# Designing a minibinder against a Rho-GAP domain-containing protein from Euteleosteomorpha

Target sequence: MLNHIVLTAACCLFIQSDSSSVKILRQGAKVSPEPIIQTLVTESEAMVKCVFGVALETLKEDGQMVCGIPLVLKDMVEYLDNNGMNHRGLFRLCGSVARMRQLRQRWDKGERVDLQHEADVSTVASLLKLFLRELPVPIVPEAQRKQLILSLTGTNKSWSSLRENLCHFPNDNLTILSYLIYFLSRVATHSQSNHMPMENLATIFGPCIFQ

Starting binder sequence: QAFFYYLLLYLIKKLGKPLEKFFDNVLNDDDPDAFDAFFEAFDDDDDDDDDDDDDDDEDEFIIRRIRKYAKQL

In silico complex, binder last:
């Protein structure tokens, strides 16, 4: 139940802090006697694998997720955590459409994008919203959206019904929703600097999350 | 539309602190109290039902708006 969200988040943090174990294994790739030269030449792995507009299941199959969180989403959230929390009008001000499309295209070609050196706060904030809007299935899928509406329409114990409905979400959707809620709550704690209290965030992100 | 606004507003308001506390405790190798706080946000306690609330007239206002707009869908 909620312990799953805990374990998923801890797994993500553990992977992040223990990357050296993974690197050692990858650097020992010569243990695998495959055509090494061919692997090096055609490396650009993911070179034909899009990142935007792609279902979560496909991102997972393509190795573009870690512990239920899309890698591109994690990069954007971490960038905004480090650079955007005191940015006035965060999420309200739009980045350059041309710059957003350029960075999106680079991700969709399998290129690495160093947000710290290549992006700005408004561009990353706009790309985050674009990523959520372009998911073929929203973070809260239609079936779960309908169940939330039904359960919250009808009963005095609407909030225990909310908890119960959330526990039945698909694991990755619940993980991503929780990750976003936690991130948005952090943005709201900086509202004196960024002017984005939770009311503004709910206005902006409702369509992104529920489509 | 209005339903999703108020639902998301409620989720950010009520779950943000438990999730923050939860992630902070996980990072710091945790504290048993993290789980208690996280579950309290969903259940408010076993007397449920917010009767003794108090924390916030805003919460009750938001809940009424959620119900109002859920019925319109």
């Amino acid at each position: 139940m909620l312990n799953h969200i805990v374990l998923t988040a801890a797994c993500c943090l553990f992977i992040q802090s223990d990357s050296s174990s993974v690197k050692i294994l990858r650097q020992g790739a010569k243990v695998s006697p495959e055509p090494i030269i061919q692997t090096l030449v055609t490396e650009s792995e993911a070179m034909v694998k899009c990142v935007f507009g792609v279902a979560l299941e496909t991102l997972k199959e393509d190795g573009q997720m870690v512990c239920g969180i899309p890698l591109v989403l994690k990069d954007m959230v971490e960038y905004l955590d480090n650079n955007g929390m005191n940015h006035r009008g965060l999420f309200r001000l739009c980045g350059s459409v041309a710059r957003m499309r350029q960075l999106r295209q680079r991700w969709d070609k399998g290129e690495r994008v160093d947000l710290q050196h290549e992006a700005d706060v408004s561009t990353v904030a706009s790309l985050l919203k674009l990523f959520l809007r372009e998911l073929p299935v929203p973070i809260v899928p239609e079936a779960q959206r309908k169940q939330l509406i039904l359960s919250l329409t009808g009963t005095n114990k609407s909030w225990s019904s909310l908890r119960e409905n959330l526990c039945h979400f698909p694991n990755d959707n619940l993980t991503i929703l929780s990750y976003l809620i936690y991130f948005l709550s952090r943005v709201a704690t900086h509202s004196q600097s960024n002017h984005m209290p939770m009311e503004n965030l709910a206005t902006i992100f409702g369509p992104c999350i529920f489509q | 539309q209005a339903f999703f606004y108020y639902l998301l507003l409620y989720l950010i308001k009520k779950l943000g602190k438990p999730l923050e506390k939860f992630f902070d405790n996980v990072l710091n190798d945790d504290d048993p109290d993290a789980f208690d706080a996280f579950f309290e946000a969903f259940d408010d306690d076993d007397d449920d039902d917010d009767d003794d609330d108090d924390d916030d007239d805003e919460d009750e206002f938001i809940i009424r708006r959620i119900r109002k707009y859920a019925k319109q869908l």

All structures here are computer models, and the binding outcomes drawn from them are predictions rather than measurements.

## Design 1: L to I at position 9, K to Y at position 13

Compared with the starting binder, this pair is predicted to be very harmful. In the binder's first helix, L9 lies against target M198 and E199, and K13 also meets M198. The variant yields no reliable bound model, so the cause is unclear, and the starting binder remains the working design.

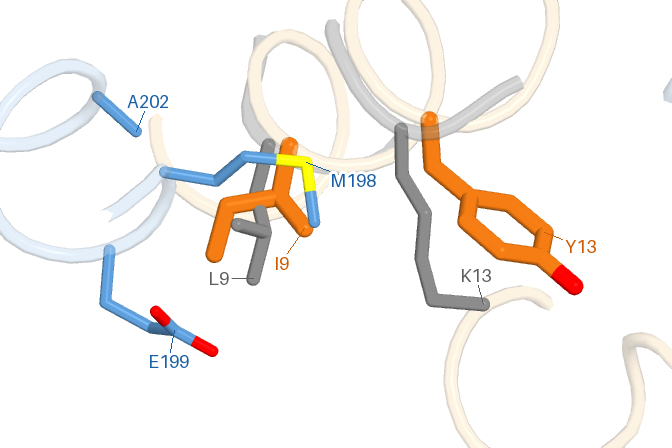
L to I at position 9 and K to Y at position 13 near target M198, E199 and A202, with old side chains gray, new ones orange and target residues blue. The close-ups each come from a single predicted structure, whose polar contacts are dashed; the text goes by what most predictions agree on, which may be fewer bonds.

## Design 2: Y to R at position 10, V to M at position 26, F to L at position 35

These substitutions are expected to hurt badly and are dropped. Binder Y10 originally rests on target W159 and L162, while binder V26 and F35 only graze the target. No dependable complex emerges, perhaps because charged arginine poorly replaces a ring on that hydrophobic patch.

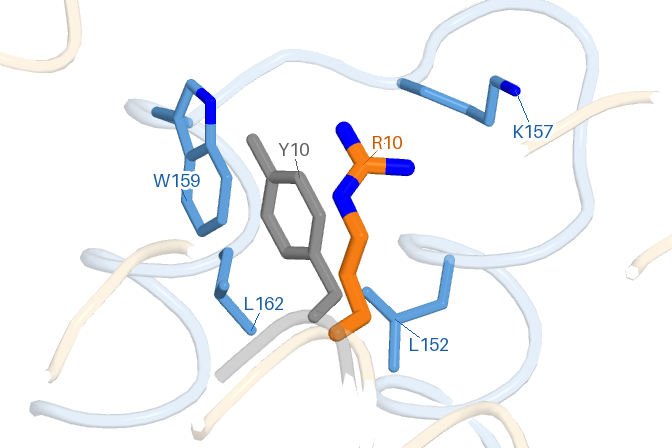
Y to R at position 10, with target L152, K157, W159 and L162.

## Design 3: L to M at position 11, F to A at position 23

The result is computed to be strongly unfavorable, and the working design stays. Binder L11 contacts target I181, and binder F23 contacts target A9 and Y182. Losing the ring or introducing a more flexible methionine could loosen the fit, but there is no trustworthy pose to check.

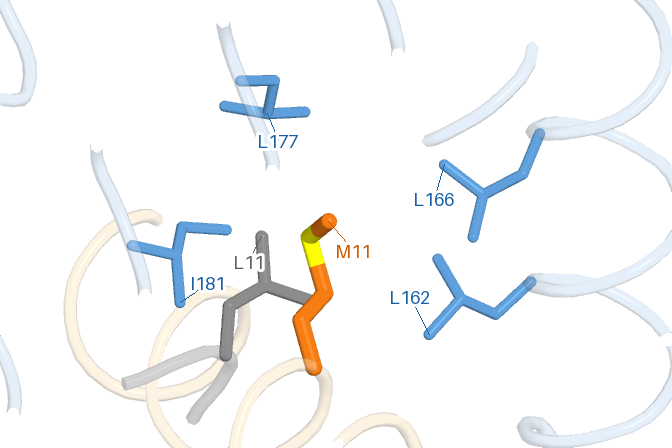
L to M at position 11, with target L162, L166, L177 and I181.

## Design 4: F to H at position 23, A to V at position 41

This pair is predicted to be helpful and becomes the working design. Binder H23 sits against target Y179 and Y182, where a polar ring plausibly suits the tyrosines. In the second helix, V41 brushes target W159, whereas alanine had no stable contact. Target W159 also trades binder I63 and I66 for K14 and L15, so the benefit may come from either substitution or the wider repacking.

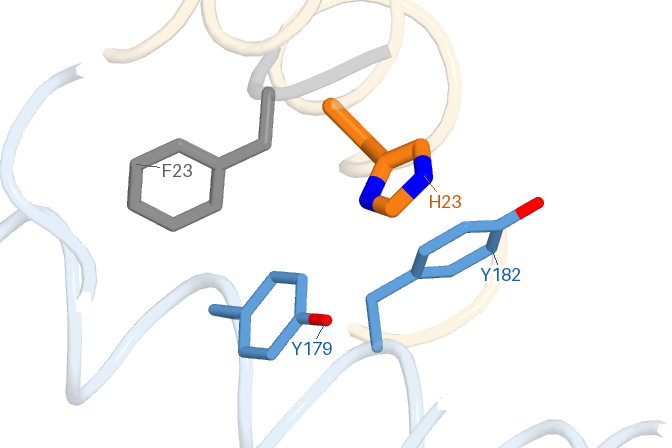
F to H at position 23 beside target Y179 and Y182, with the old binder overlaid on the new pose.

## Design 5: F to Y at position 4, I to L at position 12, F to N at position 38

Together these are expected to hurt, and none is kept. Binder F38 had covered target L166, L174 and S178, but the small, polar asparagine makes no lasting contact, a plausible cost. Binder L12 exchanges target S185 for I181, and binder Y4 leaves target I149 for G206 and Q211. The binder also shifts, taking its Y10 off target W159 and L162.

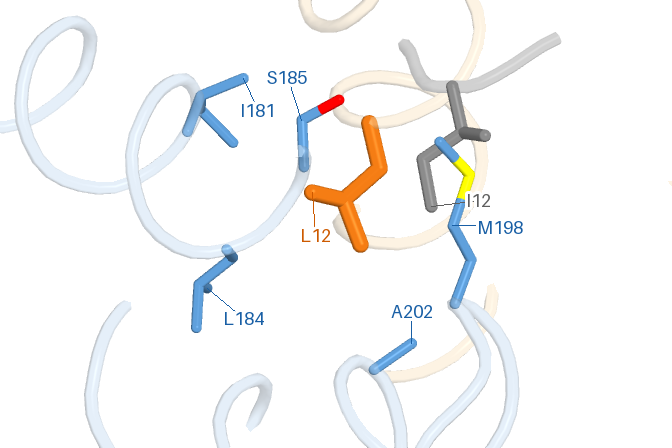
I to L at position 12 among target I181, L184, S185 and M198, with the old binder overlaid on the new pose.

## Design 6: F to Y at position 4, A to V at position 34, F to Q at position 35

This combination is computed to be favorable and becomes the working design. Binder Y4 keeps phenylalanine's contacts with target R145 and F210 and adds a hydrogen bond to R145. Binder V34 takes over the target N171 and L174 surface from binder F35, while the new Q35 hydrogen-bonds to the backbone of target C167. Adding polar bonds while keeping that surface covered may explain the gain, though no substitution can be credited alone.

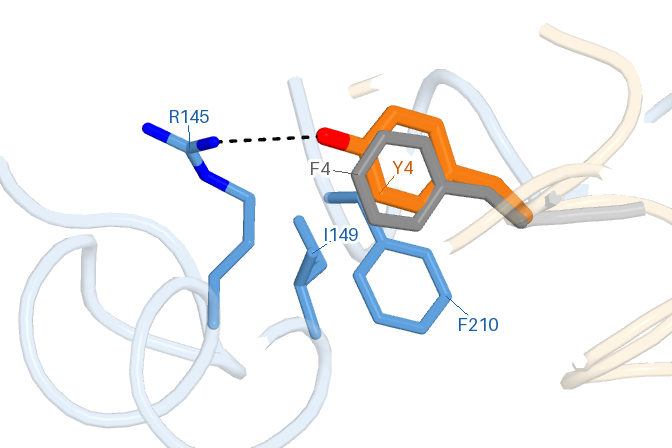
F to Y at position 4, with target R145, I149 and F210.

## Design 7: V to I at position 34, R to K at position 67

These substitutions are predicted to be harmless but no improvement, so the working design stands. Binder I34 retains target N171 and loses L174. In the third helix, K67 preserves arginine's hydrogen bonds to target S158 and the T155 backbone, but not the N156 backbone. Both sites seem to tolerate a similar side chain.

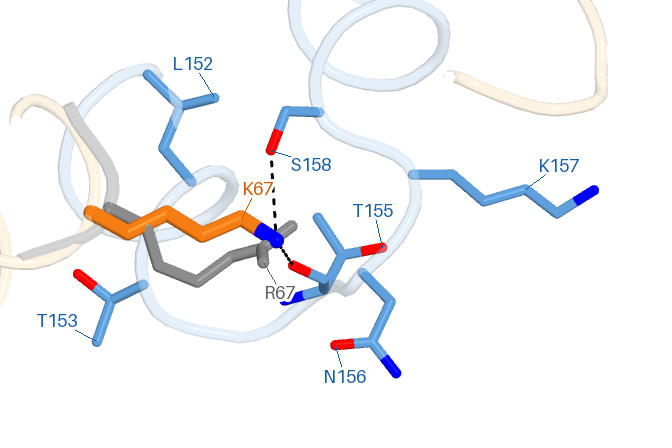
R to K at position 67, with target T155, N156 and S158.

## Design 8: L to F at position 8, I to L at position 12, P to R at position 18

This set is expected to hurt and is discarded. Binder L8 fits against target A202, F205 and I209, and phenylalanine reaches further, to I181, L184, G206 and F210. Binder L12 again swaps target S185 for I181, and binder R18 meets target W159, which proline did not. However, binder F3, L7 and Y10 lose target L152, L162 and W159 respectively, suggesting that the new contacts disturb the helix's seating.

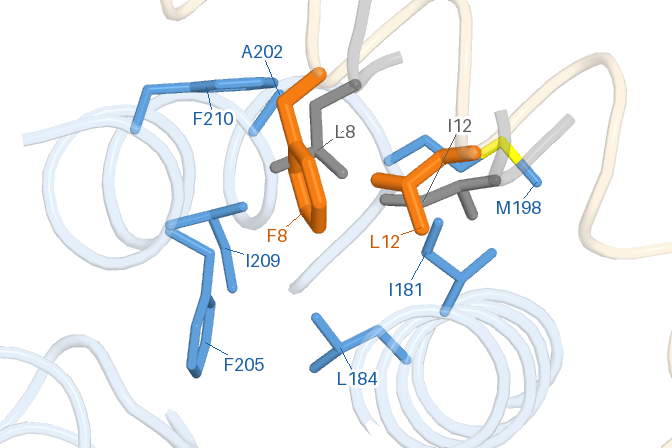
L to F at position 8 and I to L at position 12, with target I181, L184, M198, A202 and F205.

## Design 9: L to Q at position 8, L to A at position 19, K to F at position 71

The trio is predicted to be severely harmful and is rejected. Glutamine puts a polar group at binder L8's hydrophobic site, and alanine shortens binder L19, which spans target S178, I181 and Y182. Binder K71 had touched target T153. Lost hydrophobic packing is a reasonable guess, but no credible complex is available to confirm it.

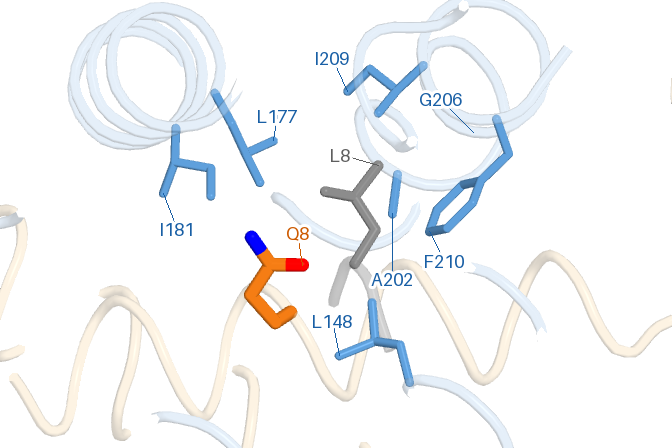
L to Q at position 8, with target I181, A202, I209 and F210.

## Design 10: Y to L at position 10, K to R at position 14, L to M at position 15

This design is computed to be highly unfavorable and is set aside. All three original residues touch target W159, and none of their replacements does. As the binder shifts, its L10 moves to target L152 and its M15 to target L166, S178 and I181. Binder R14 hydrogen-bonds to the backbone of target K157 and S158, apparently too little to compensate for leaving the tryptophan.

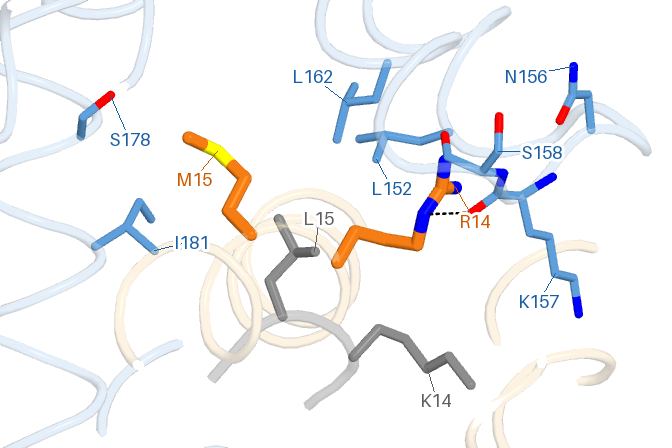
K to R at position 14 and L to M at position 15 near target K157, S158 and I181, with the old binder overlaid on the new pose.

## Design 11: L to F at position 8, P to R at position 18

The pair is expected to hurt relative to the working design, which stays. Binder F8 and R18 make the same contacts as in design 8, while binder F3 and L7 again lose target L152 and L162. Position 12 is unchanged, so the loss does not require a substitution there. An oversized ring or the replaced proline could be responsible.

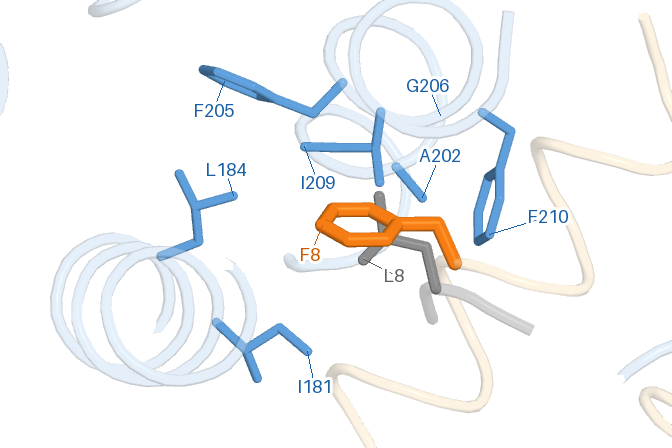
L to F at position 8, with target A202, F205, I209 and F210.

## Design 12: I to V at position 12, F to E at position 42

A strongly unfavorable result is computed, and neither substitution is kept. Binder I12 nestles against target L184, S185 and M198, and binder F42 against target W159 and R163. Valine is shorter, and glutamate, though it could pair with arginine, offers the tryptophan no ring. Without a reliable pose, these explanations remain tentative.

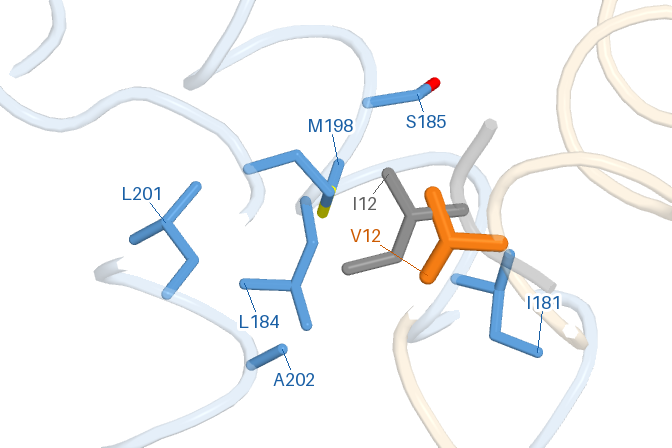
I to V at position 12, with target L184, S185 and M198.

## Design 13: K to Q at position 14, G to R at position 16, F to A at position 22

These are predicted to be very harmful and are dropped. Binder Q14 keeps target W159 and adds L162, while binder R16 presses on target S185, which glycine only skimmed. Binder A22 gives up the ring's contacts with target T175 and S178. The pose moves, possibly from crowding at position 16 or lost support at 22.

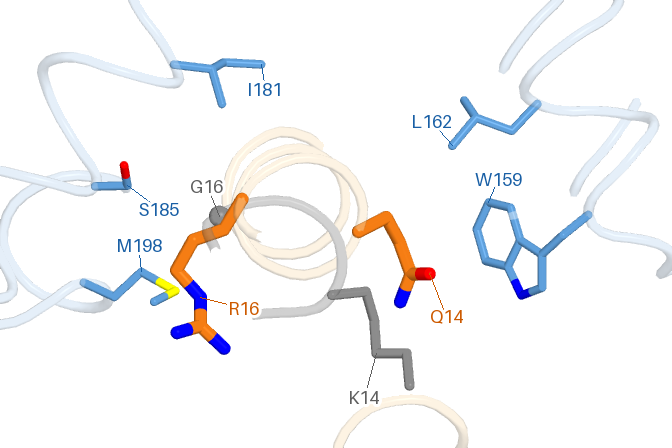
G to R at position 16 and K to Q at position 14, with target W159, L162 and S185.

## Design 14: Y to N at position 5, L to S at position 8, F to Y at position 42

This combination is expected to hurt considerably and is not adopted. Binder N5 keeps target T203 but loses E199 and A202, and binder S8 keeps target A202 but loses F205 and I209. Binder Y42 retains target W159 and R163 and adds a backbone hydrogen bond to R163. The small polar replacements probably leave too much surface uncovered.

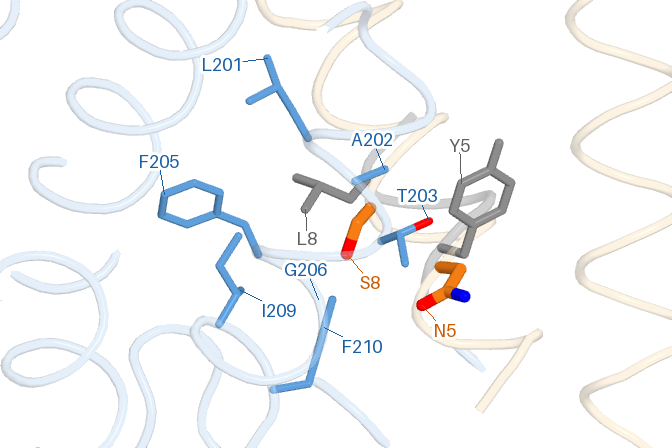
L to S at position 8 and Y to N at position 5, with target A202, T203, F205 and I209.

## Design 15: I to L at position 12, P to R at position 18

The pair is computed to be unfavorable and is not kept. Binder L12 again trades target S185 for I181, and binder R18 reaches target W159, but binder Y4 loses its hydrogen bond to target R145. Arginine at 18 is shared with designs 8 and 11, making it a suspect, though it is never tested alone.

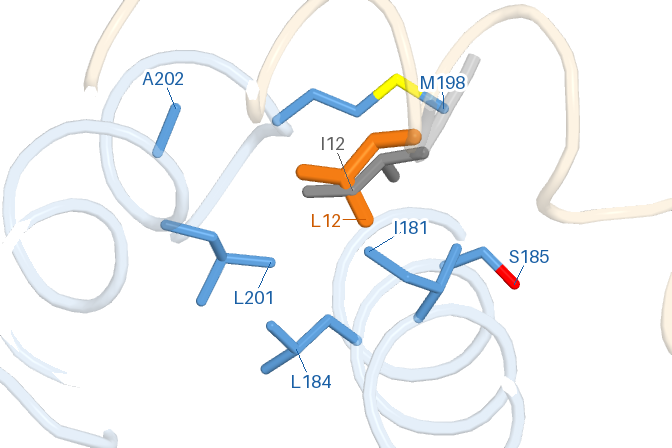
I to L at position 12, with target I181, L184, S185 and M198.

## What the predictions favor

Design 6 is the best overall and is predicted to bind far better than the start. It carries F to Y at position 4, F to H at 23, A to V at 34, F to Q at 35 and A to V at 41.

Final binder sequence: QAFYYYLLLYLIKKLGKPLEKFHDNVLNDDDPDVQDAFFEVFDDDDDDDDDDDDDDDEDEFIIRRIRKYAKQL

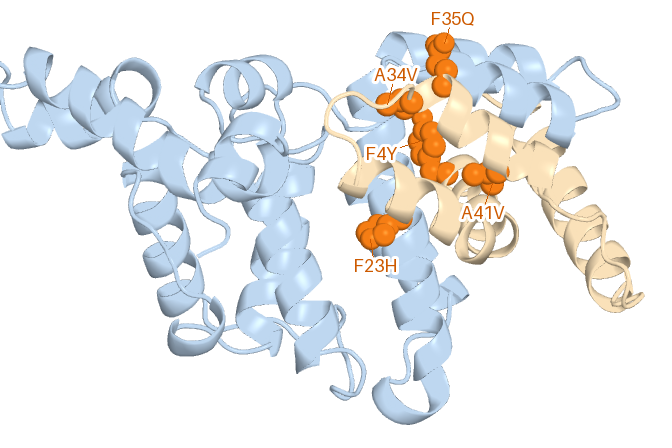
The final complex, with the target pale blue, the binder pale orange and side chains that differ from the start as orange spheres.

The predictions favor a first helix with well-fitted hydrophobic side chains: binder L8 against target A202, F205 and I209, I12 against target L184 and M198, and L19 against target I181. Binder Y10, K14, L15 and F42 cover target W159, and rings at binder positions 5, 22 and 38 extend the packing.

Polar groups appear to suit sites where they have partners: binder Y4 with target R145, H23 with target Y179 and Y182, Q35 with the target C167 backbone, and R or K at 67 with target T155 and S158.

Although every substitution is tested alongside others, the models argue against shrinking the hydrophobic anchors or making them polar, enlarging position 8, putting arginine at 16 or 18, and adding contacts at the expense of the first helix's existing ones.